# Reading a Nanobody Interface One Substitution at a Time

The target is a DUF3024 domain-containing protein from Desulfuromonadia, and the sequence here may cover just one domain. The binder is a 112-residue nanobody.

Target sequence: MALPELVKRSVETKLQRYCEQKVPSDVPLRILYTLRGNSVTIIESRPHYCENDRWVEVPVAQFRFSPEQRLWSLYWADRNLRWHPYEGLDPDPKIETLLQEIDRDPTCIFWG

Starting nanobody: EVQLVESGGGLVQAGGSLRLSCVASGIDYKSYLMAWYRQPPGNERDWVATILRDFTYYADSVKGRFTVSRDNAKNTLYLQMNSLEPEDTATYYCWDFKYNIWGQGTLVTVSS

Modelled complex:
């Protein structure tokens, strides 16, 4: 199920700003997002260690929206790229709350 | 709260070497990506080198001459600078991605 249109437009604006402001220019790191259905994925994009002209993308976090509850839930990826609920934050109506949590990274599970 | 403090700058003759240090304060400090930048007098801040986990990246202008490393037990980032030239004259800053903080800088002056 896709996000409601007003929610989608708001989320895209907020995510674009977050990703653009995350790193200074010229650092060989990009923070990107994808939006598929009700899910937003935050992605680390960096040069491959052996092939510096090739970039790799590694998922960092995923936000899943429940249209029924109108809440966002935060997920983390294990080494096998399977998503697990993040237990340090209850579902929240504001995506900004999830963005702040991954920035704080109190368990070091997102940026490690 | 986390702070970064650079040291090791000074005056050196062209062809010489210096090692810069950046010490992060904080018992719970856990680094993900750190970088060195430099700001030549009257110019913008330029990226120099990055360490991301065990991966290292360098600006073309310093490849083969500079080496970035860190000692996680001491929360210290290093920049070994060899074959220094007058063009390397700048204030050198370290930056931490996770906490989005900069140090105050350490001045390197390379005389011909």
């Amino acid at each position: 199920m896709a996000l409601p249109e007003l929610v989608k437009r708001s989320v895209e604006t907020k995510l674009q700003r977050y990703c653009e402001q995350k790193v200074p220019s010229d650092v060989p790191l990009r923070i990107l997002y994808t939006l598929r259905g009700n899910s937003v994925t935050i992605i680390e994009s960096r040069p491959h260690y052996c092939e510096n002209d090739r970039w790799v993308e590694v998922p960092v976090a995923q936000f899943r929206f429940s249209p029924e509850q109108r809440l966002w839930s935060l997920y983390w990826a294990d080494r096998n790229l399977r998503w697990h609920p993040y237990e340090g934050l209850d579902p929240d109506p504001k995506i900004e709350t999830l963005l702040q949590e991954i920035d704080r990274d109190p368990t070091c599970i997102f940026w490690g | 709260e986390v702070q970064l403090v650079e040291s090791g700058g000074g005056l050196v003759q062209a062809g010489g070497s210096l090692r810069l240090s950046c010490v992060a304060s904080g018992i719970d400090y856990k680094s993900y990506l750190m970088a060195w930048y430099r700001q030549p007098p009257g110019n913008e801040r330029d990226w120099v080198a990055t360490i991301l986990r065990d991966f290292t990246y360098y600006a073309d202008s310093v490849k083969g001459r500079f080496t970035v490393s860190r000692d996680n037990a001491k929360n210290t980032l290093y920049l070994q600078m060899n074959s220094l030239e007058p063009e390397d004259t700048a204030t050198y800053y370290c930056w931490d991605f996770k906490y989005n903080i900069w140090g105050q800088g350490t001045l390197v002056t390379v005389s011909s």

The site combines a largely nonpolar loop (target V23 to L29), a strand region carrying target E44 and R46, and residues near the C-terminus, including target D105 and W111. Numbering is sequential along each chain, without an antibody scheme.

All structures and outcomes here are computed, and none has been tested experimentally. Each round makes substitutions in the working design, the best nanobody so far, and is judged against it. Residues belong to the binder unless labelled as the target's.

## Round 1: R53V and K98R

R53 in CDR2 forms a salt bridge with target E44, although it also lies near the positive target R46. K98 in CDR3 pairs with target D105.

The predicted effect is negative, so the working design stands. R98 keeps its salt bridge and adds a backbone hydrogen bond to target W111, but V53 finds no lasting partner, and F55 loses target R46. Giving up the charge pair at 53 is the likelier cost.

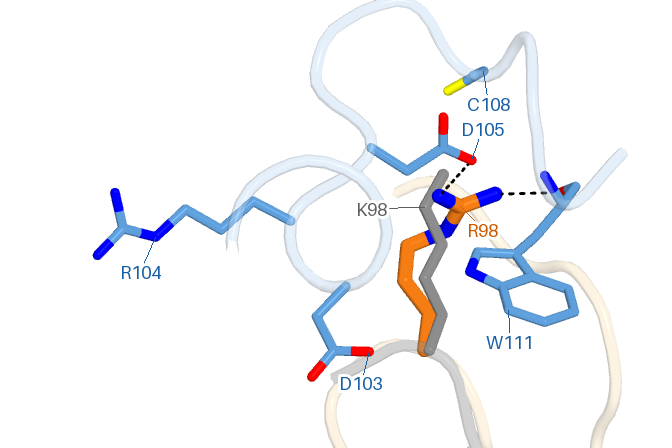
K98R near target D105 and W111, with the old side chain gray, the new one orange and target residues blue. Here and below, any dashes link polar atoms that lie close in one sampled model; the discussion ignores those that don't recur across predictions.

## Round 2: Y57T, F97W and K98S

Y57 in CDR2 rests against target P28 and P47 and hydrogen-bonds to the latter's backbone. F97 in CDR3 sits among target K22, V23, L29, I31 and W111, while K98 pairs with target D105.

The combination is predicted to be severely damaging and is dropped. No reliable binding arrangement emerges. Tryptophan may crowd the hydrophobic pocket, but the other changes remove contacts too, so blame cannot be assigned.

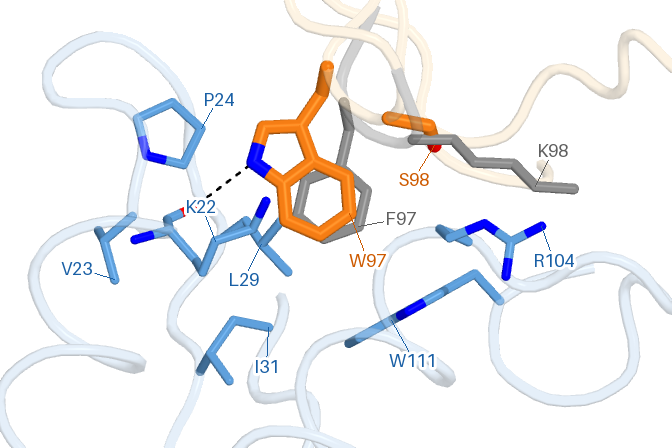
F97W and K98S with target K22, V23, L29, I31, R104 and W111.

## Round 3: L33E, L52F and Y57L

L33 in CDR1 touches target V27 and L29, L52 in CDR2 leans on target R46, and Y57 meets target P28 and P47.

This set is computed to be strongly unfavorable and is discarded. The binder's placement becomes uncertain. A carboxylate facing nonpolar side chains is a plausible cause, since it would shed water without gaining a partner, though it is not tested alone.

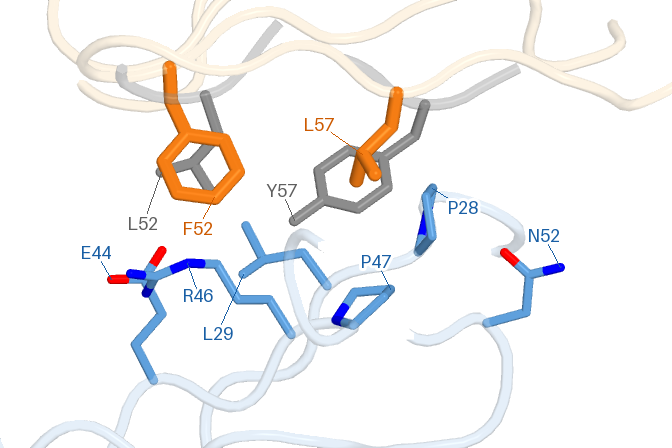
Y57L and L52F near target P28, L29, R46 and P47.

## Round 4: F55K

The ring of F55 in CDR2 lies against target R46 and Y49.

Lysine is predicted to be harmful, and phenylalanine stays. The complex has no dependable geometry to inspect, but trading a nonpolar surface for a positive charge beside an arginine probably costs packing and adds repulsion.

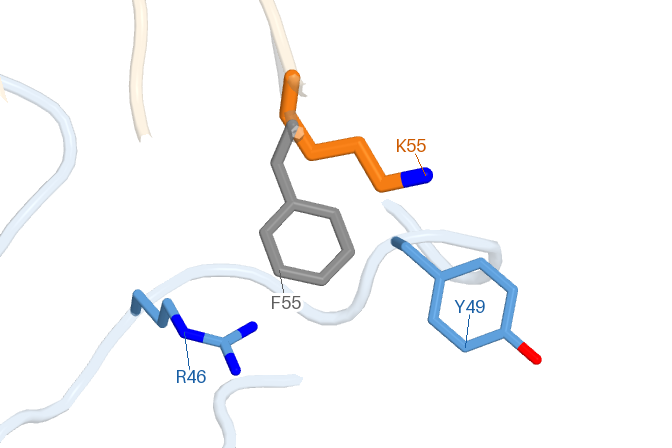
F55K beside target R46 and Y49.

## Round 5: L33G

L33 makes hydrophobic contact with target V27 and L29.

The predicted effect of glycine is negative, so it is not kept. The binder no longer has a well-defined position on the target. Removing the side chain entirely may leave an unfilled gap or make the end of CDR1 too flexible.

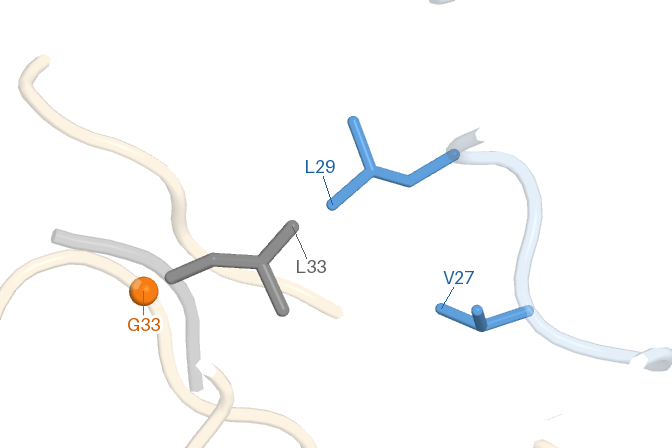
L33G with target V27 and L29.

## Round 6: Y32E, L52Q and Y57D

Y32 in CDR1 hydrogen-bonds to target E44 and touches target W111 and G112. L52 contacts target R46, and Y57 contacts target P28 and P47.

Together these are predicted to be very damaging, and none is retained. No convincing complex forms. Glutamate at 32 could repel target E44, but with so much nonpolar surface replaced at once, the cause remains open.

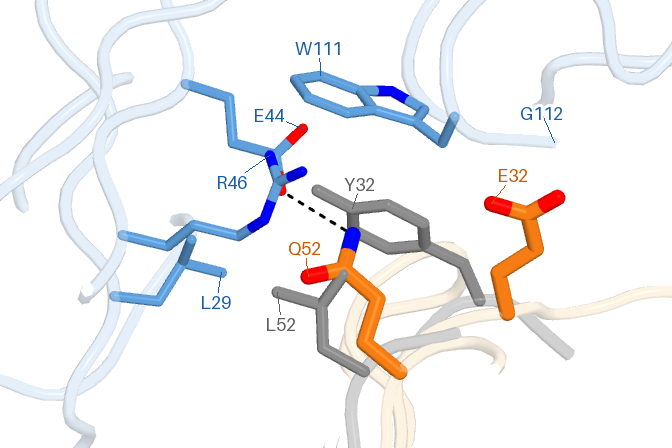
Y32E and L52Q near target L29, E44, R46 and W111.

## Round 7: K30N and L33M

K30 in CDR1 lies against target C108, and L33 against target V27 and L29.

The pair is predicted to be harmless but brings no gain, leaving the working design unchanged. Both new residues keep the old partners. Methionine evidently offers a similar nonpolar surface, and the contact at 30 seems not to need a charge.

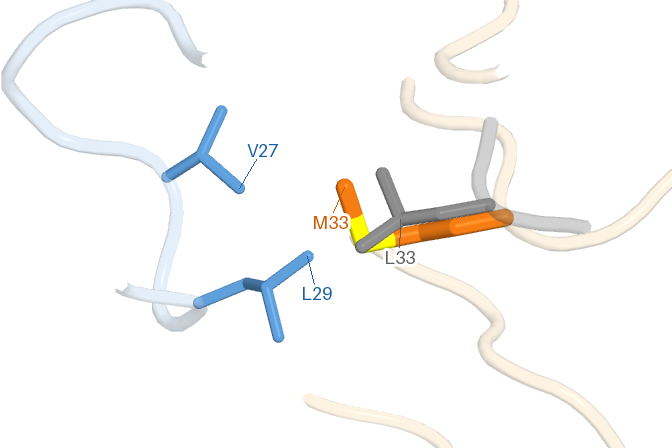
L33M with target V27 and L29.

## Round 8: Y57P

Y57 presents its ring to target P28 and P47 and hydrogen-bonds to that second proline's backbone.

Proline is computed to be unfavorable and is rejected. The docking is too uncertain to read. Because proline restricts the backbone and lacks an amide hydrogen, it may distort the strand leaving CDR2, a separate problem from losing the ring.

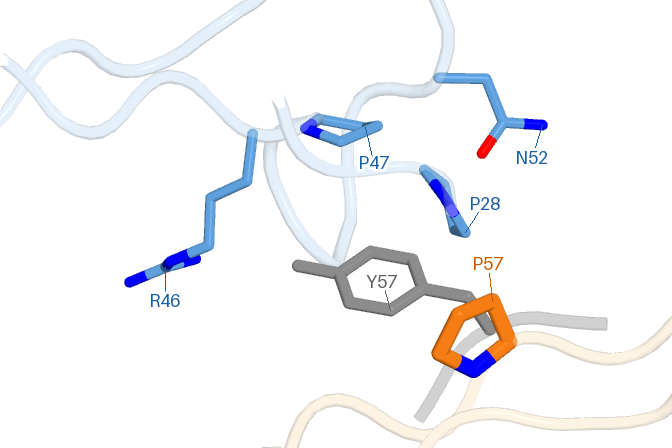
Y57P near target P28, R46 and P47.

## Round 9: Y32R, T50R and L52T

Y32 contacts target E44, W111 and G112. In CDR2, T50 touches target P28 and L52 touches target R46.

The predicted effect is strongly negative, and the set is abandoned. Again the binder cannot be placed reliably. A long, charged arginine at 50 may fit poorly against the nonpolar loop, although either companion could contribute.

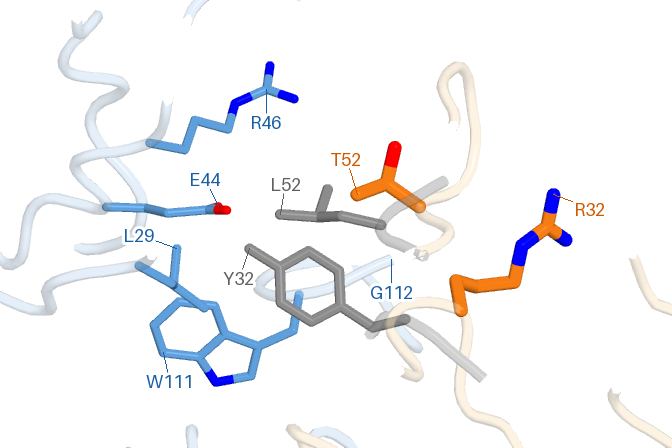
Y32R and L52T near target L29, E44, R46 and W111.

## Round 10: N100Q

N100 in CDR3 has no persistent contact with the target.

Glutamine is predicted to be advantageous, and this variant becomes the working design. Q100 hydrogen-bonds to the backbone of target K22. The extra methylene probably lets the same amide group reach a partner that asparagine misses.

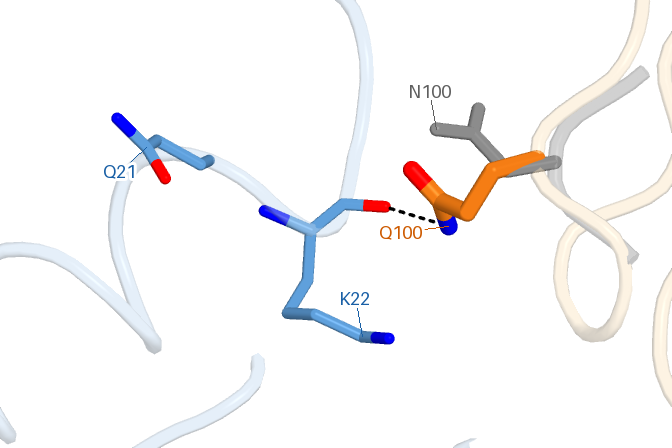
N100Q beside target Q21 and K22.

## Round 11: Y32I and K98R

Y32 hydrogen-bonds to target E44 and touches target W111 and G112. K98 makes its salt bridge with target D105.

These substitutions are predicted to be tolerated, without improvement, and are not carried forward. I32 keeps only target W111, while R98 trades the salt bridge for a hydrogen bond to the backbone of target R104. R53 also gains one to the backbone of target W111, so new contacts may offset the losses.

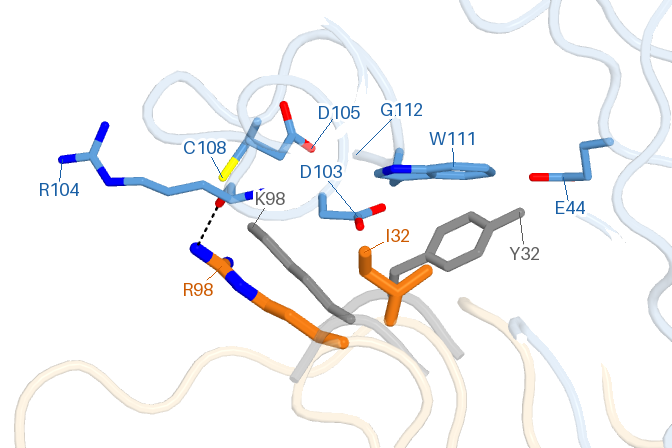
K98R and Y32I near target E44, R104, D105 and W111.

## Round 12: T50M, F55L and F97Y

T50 now touches target V27 and P28, and F55 touches target R46 and Y49. F97 occupies the pocket of target K22, V23, L29, I31 and W111.

The combination is computed to be favorable, and all three enter the working design. M50 and L55 keep their predecessors' partners, and Y97 keeps all but target W111. K98 shifts from target D105 to the backbone of target R104, and R53 hydrogen-bonds to the backbone of target W111. A closer fit is possible, but the contacts do not clearly explain the gain or single out one substitution.

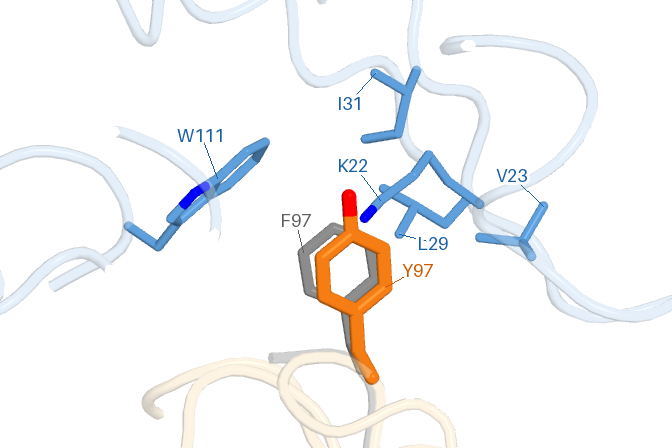
F97Y among target K22, V23, L29, I31 and W111.

## Round 13: S31R

S31 in CDR1 only grazes target G112.

The predicted effect is neutral, so serine remains. R31 makes no sustained contact and presumably points into solvent, where its charge matters little.

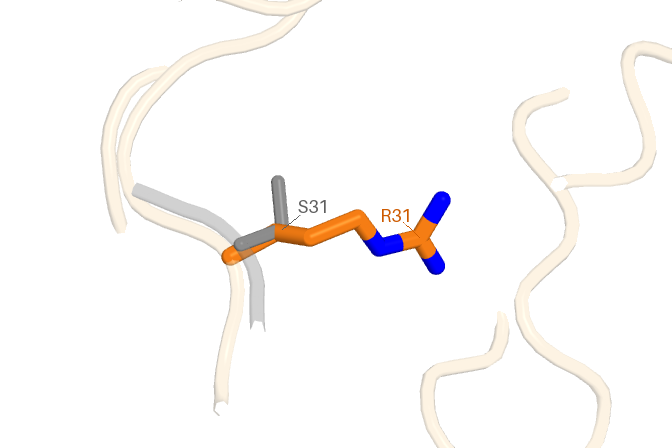
S31R, with no target residue close enough to be drawn.

## Round 14: L55E and Q100E

L55 rests against target R46 and Y49, while Q100 hydrogen-bonds to the backbone of target K22.

The pair is predicted to be very harmful and is discarded. Yet both glutamates form salt bridges, E55 with target R46 and E100 with target K22. These probably fail to repay the costs: the nonpolar contacts at 55 vanish, E100 approaches the negative target D103, and W95 and W102 lose target V23 and P24, respectively.

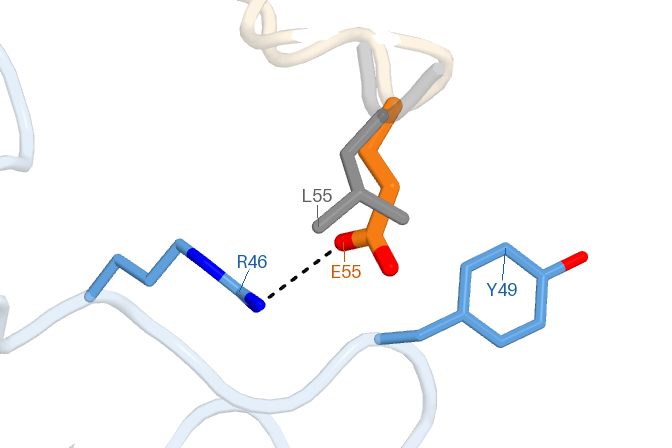
L55E beside target R46 and Y49.

## Round 15: Y57D and K98R

Y57 still contacts target P28 and P47, and K98 hydrogen-bonds to the backbone of target R104.

This pair is predicted to be tolerated but no better, so the working design stands. D57 touches only target P28, while R98 restores the salt bridge to target D105 and L55 picks up target P47. Those gains may balance the loss. In this setting, the ring at 57 appears dispensable.

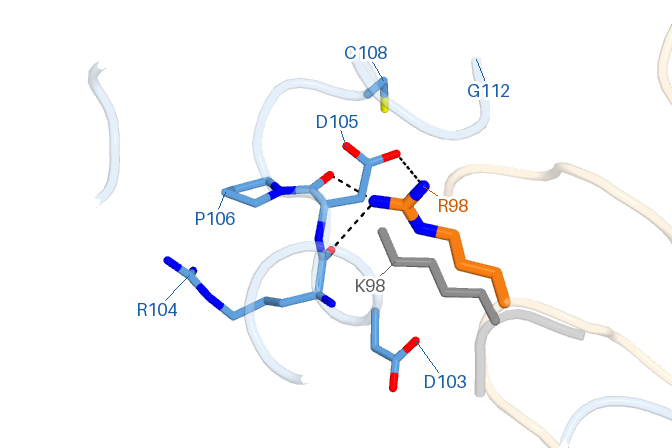
K98R near target R104 and D105.

## Round 16: L33A and L52I

In the working design, L33 touches target L29 and L52 touches target E44.

The predicted effect is positive, and both substitutions are kept. A33 only brushes target L29, but I52 contacts target L29 and R46, and Y32 and M50 also reach that leucine. A smaller residue at 33 may let its neighbors close around it. Compared with glycine in round 5, alanine retains a methyl group and a less flexible backbone, though the surroundings have also changed.

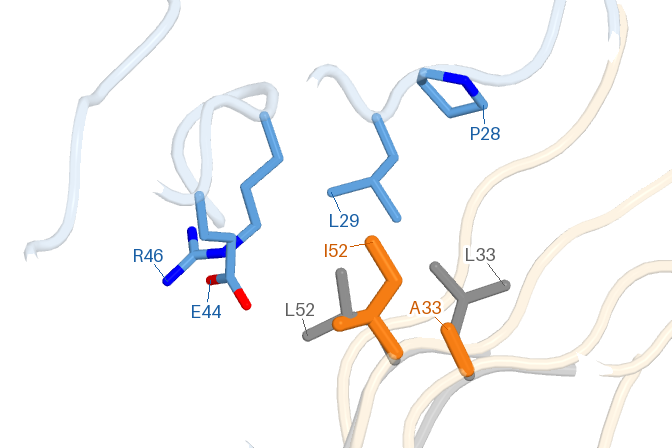
L52I and L33A near target P28, L29, E44 and R46.

## Round 17: Y97N

Y97 fills the pocket lined by target K22, V23, L29 and I31.

Asparagine is computed to be highly unfavorable, and tyrosine stays. N97 hydrogen-bonds to the backbone of target K22 but gives up the nonpolar contacts. Elsewhere, W47 loses target D26 and I52 loses target R46. The ring probably anchors the interface in a way a small polar group cannot.

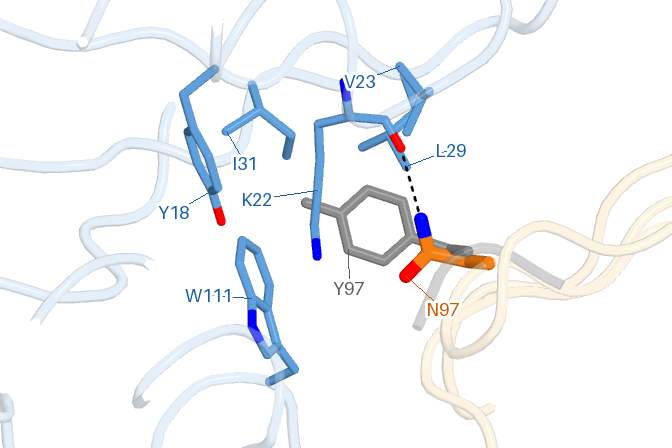
Y97N among target K22, V23, L29 and I31.

## Round 18: I52T and Y97W

I52 contacts target L29 and R46, and Y97 sits against target K22, V23, L29 and I31.

The change is predicted to be severely damaging and is not adopted. W97 keeps the pocket contacts and adds target W111, but T52 loses target L29 and scarcely reaches target R46. K98 also loses its backbone hydrogen bond. Thinner packing at 52, crowding at 97, or both could be responsible.

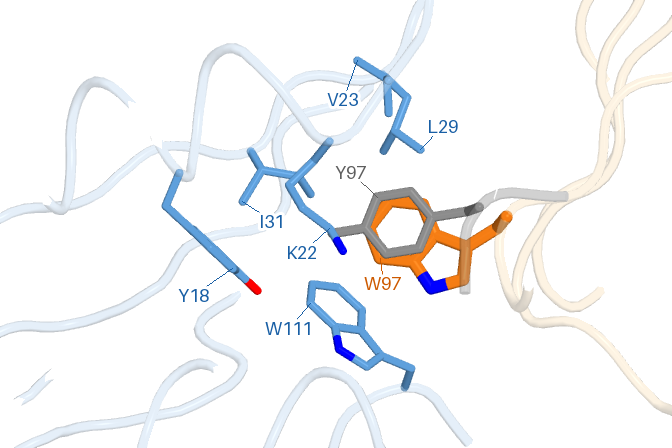
Y97W among target K22, V23, L29, I31 and W111.

## What this target wants from a binder

The best design comes from round 16 and carries L33A, T50M, L52I, F55L, F97Y and N100Q. It is predicted to be far better than the start, with a confidently modelled interface.

Final nanobody: EVQLVESGGGLVQAGGSLRLSCVASGIDYKSYAMAWYRQPPGNERDWVAMIIRDLTYYADSVKGRFTVSRDNAKNTLYLQMNSLEPEDTATYYCWDYKYQIWGQGTLVTVSS

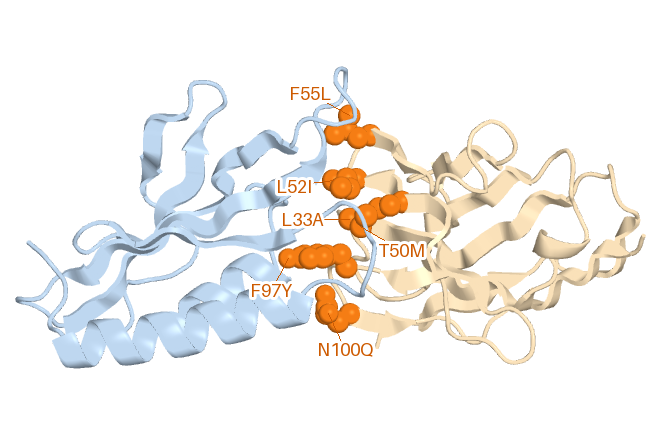
The final complex, with the target pale blue, the binder pale orange and the side chains that differ from the start as orange spheres.

The predictions favor broad nonpolar coverage of the target loop from V23 to L29. Framework residues Y37, W47 and W102, with W95 in CDR3, supply much of it, though none is varied here. Position 97 suits tyrosine or phenylalanine, and isolated replacement by asparagine is strongly disfavored. Around target L29, the preferred combination is a small A33 with hydrophobic M50 and I52. Position 55 suits leucine or phenylalanine against target R46 and Y49.

Polar contacts complete the modelled interface: Q100 reaches the backbone of target K22, and R53 pairs with target E44. Positions 30 and 31 appear permissive, and substitutions at 32, 57 and 98 are tolerated in some combinations.

The predictions argue against glycine at 33, proline at 57 and lysine at 55. Tryptophan at 97 and glutamate at 33, 55 or 100 also deserve caution, although they appear only alongside other changes. Overall, the favored designs preserve hydrophobic packing, and new salt bridges do not appear to make up for its loss.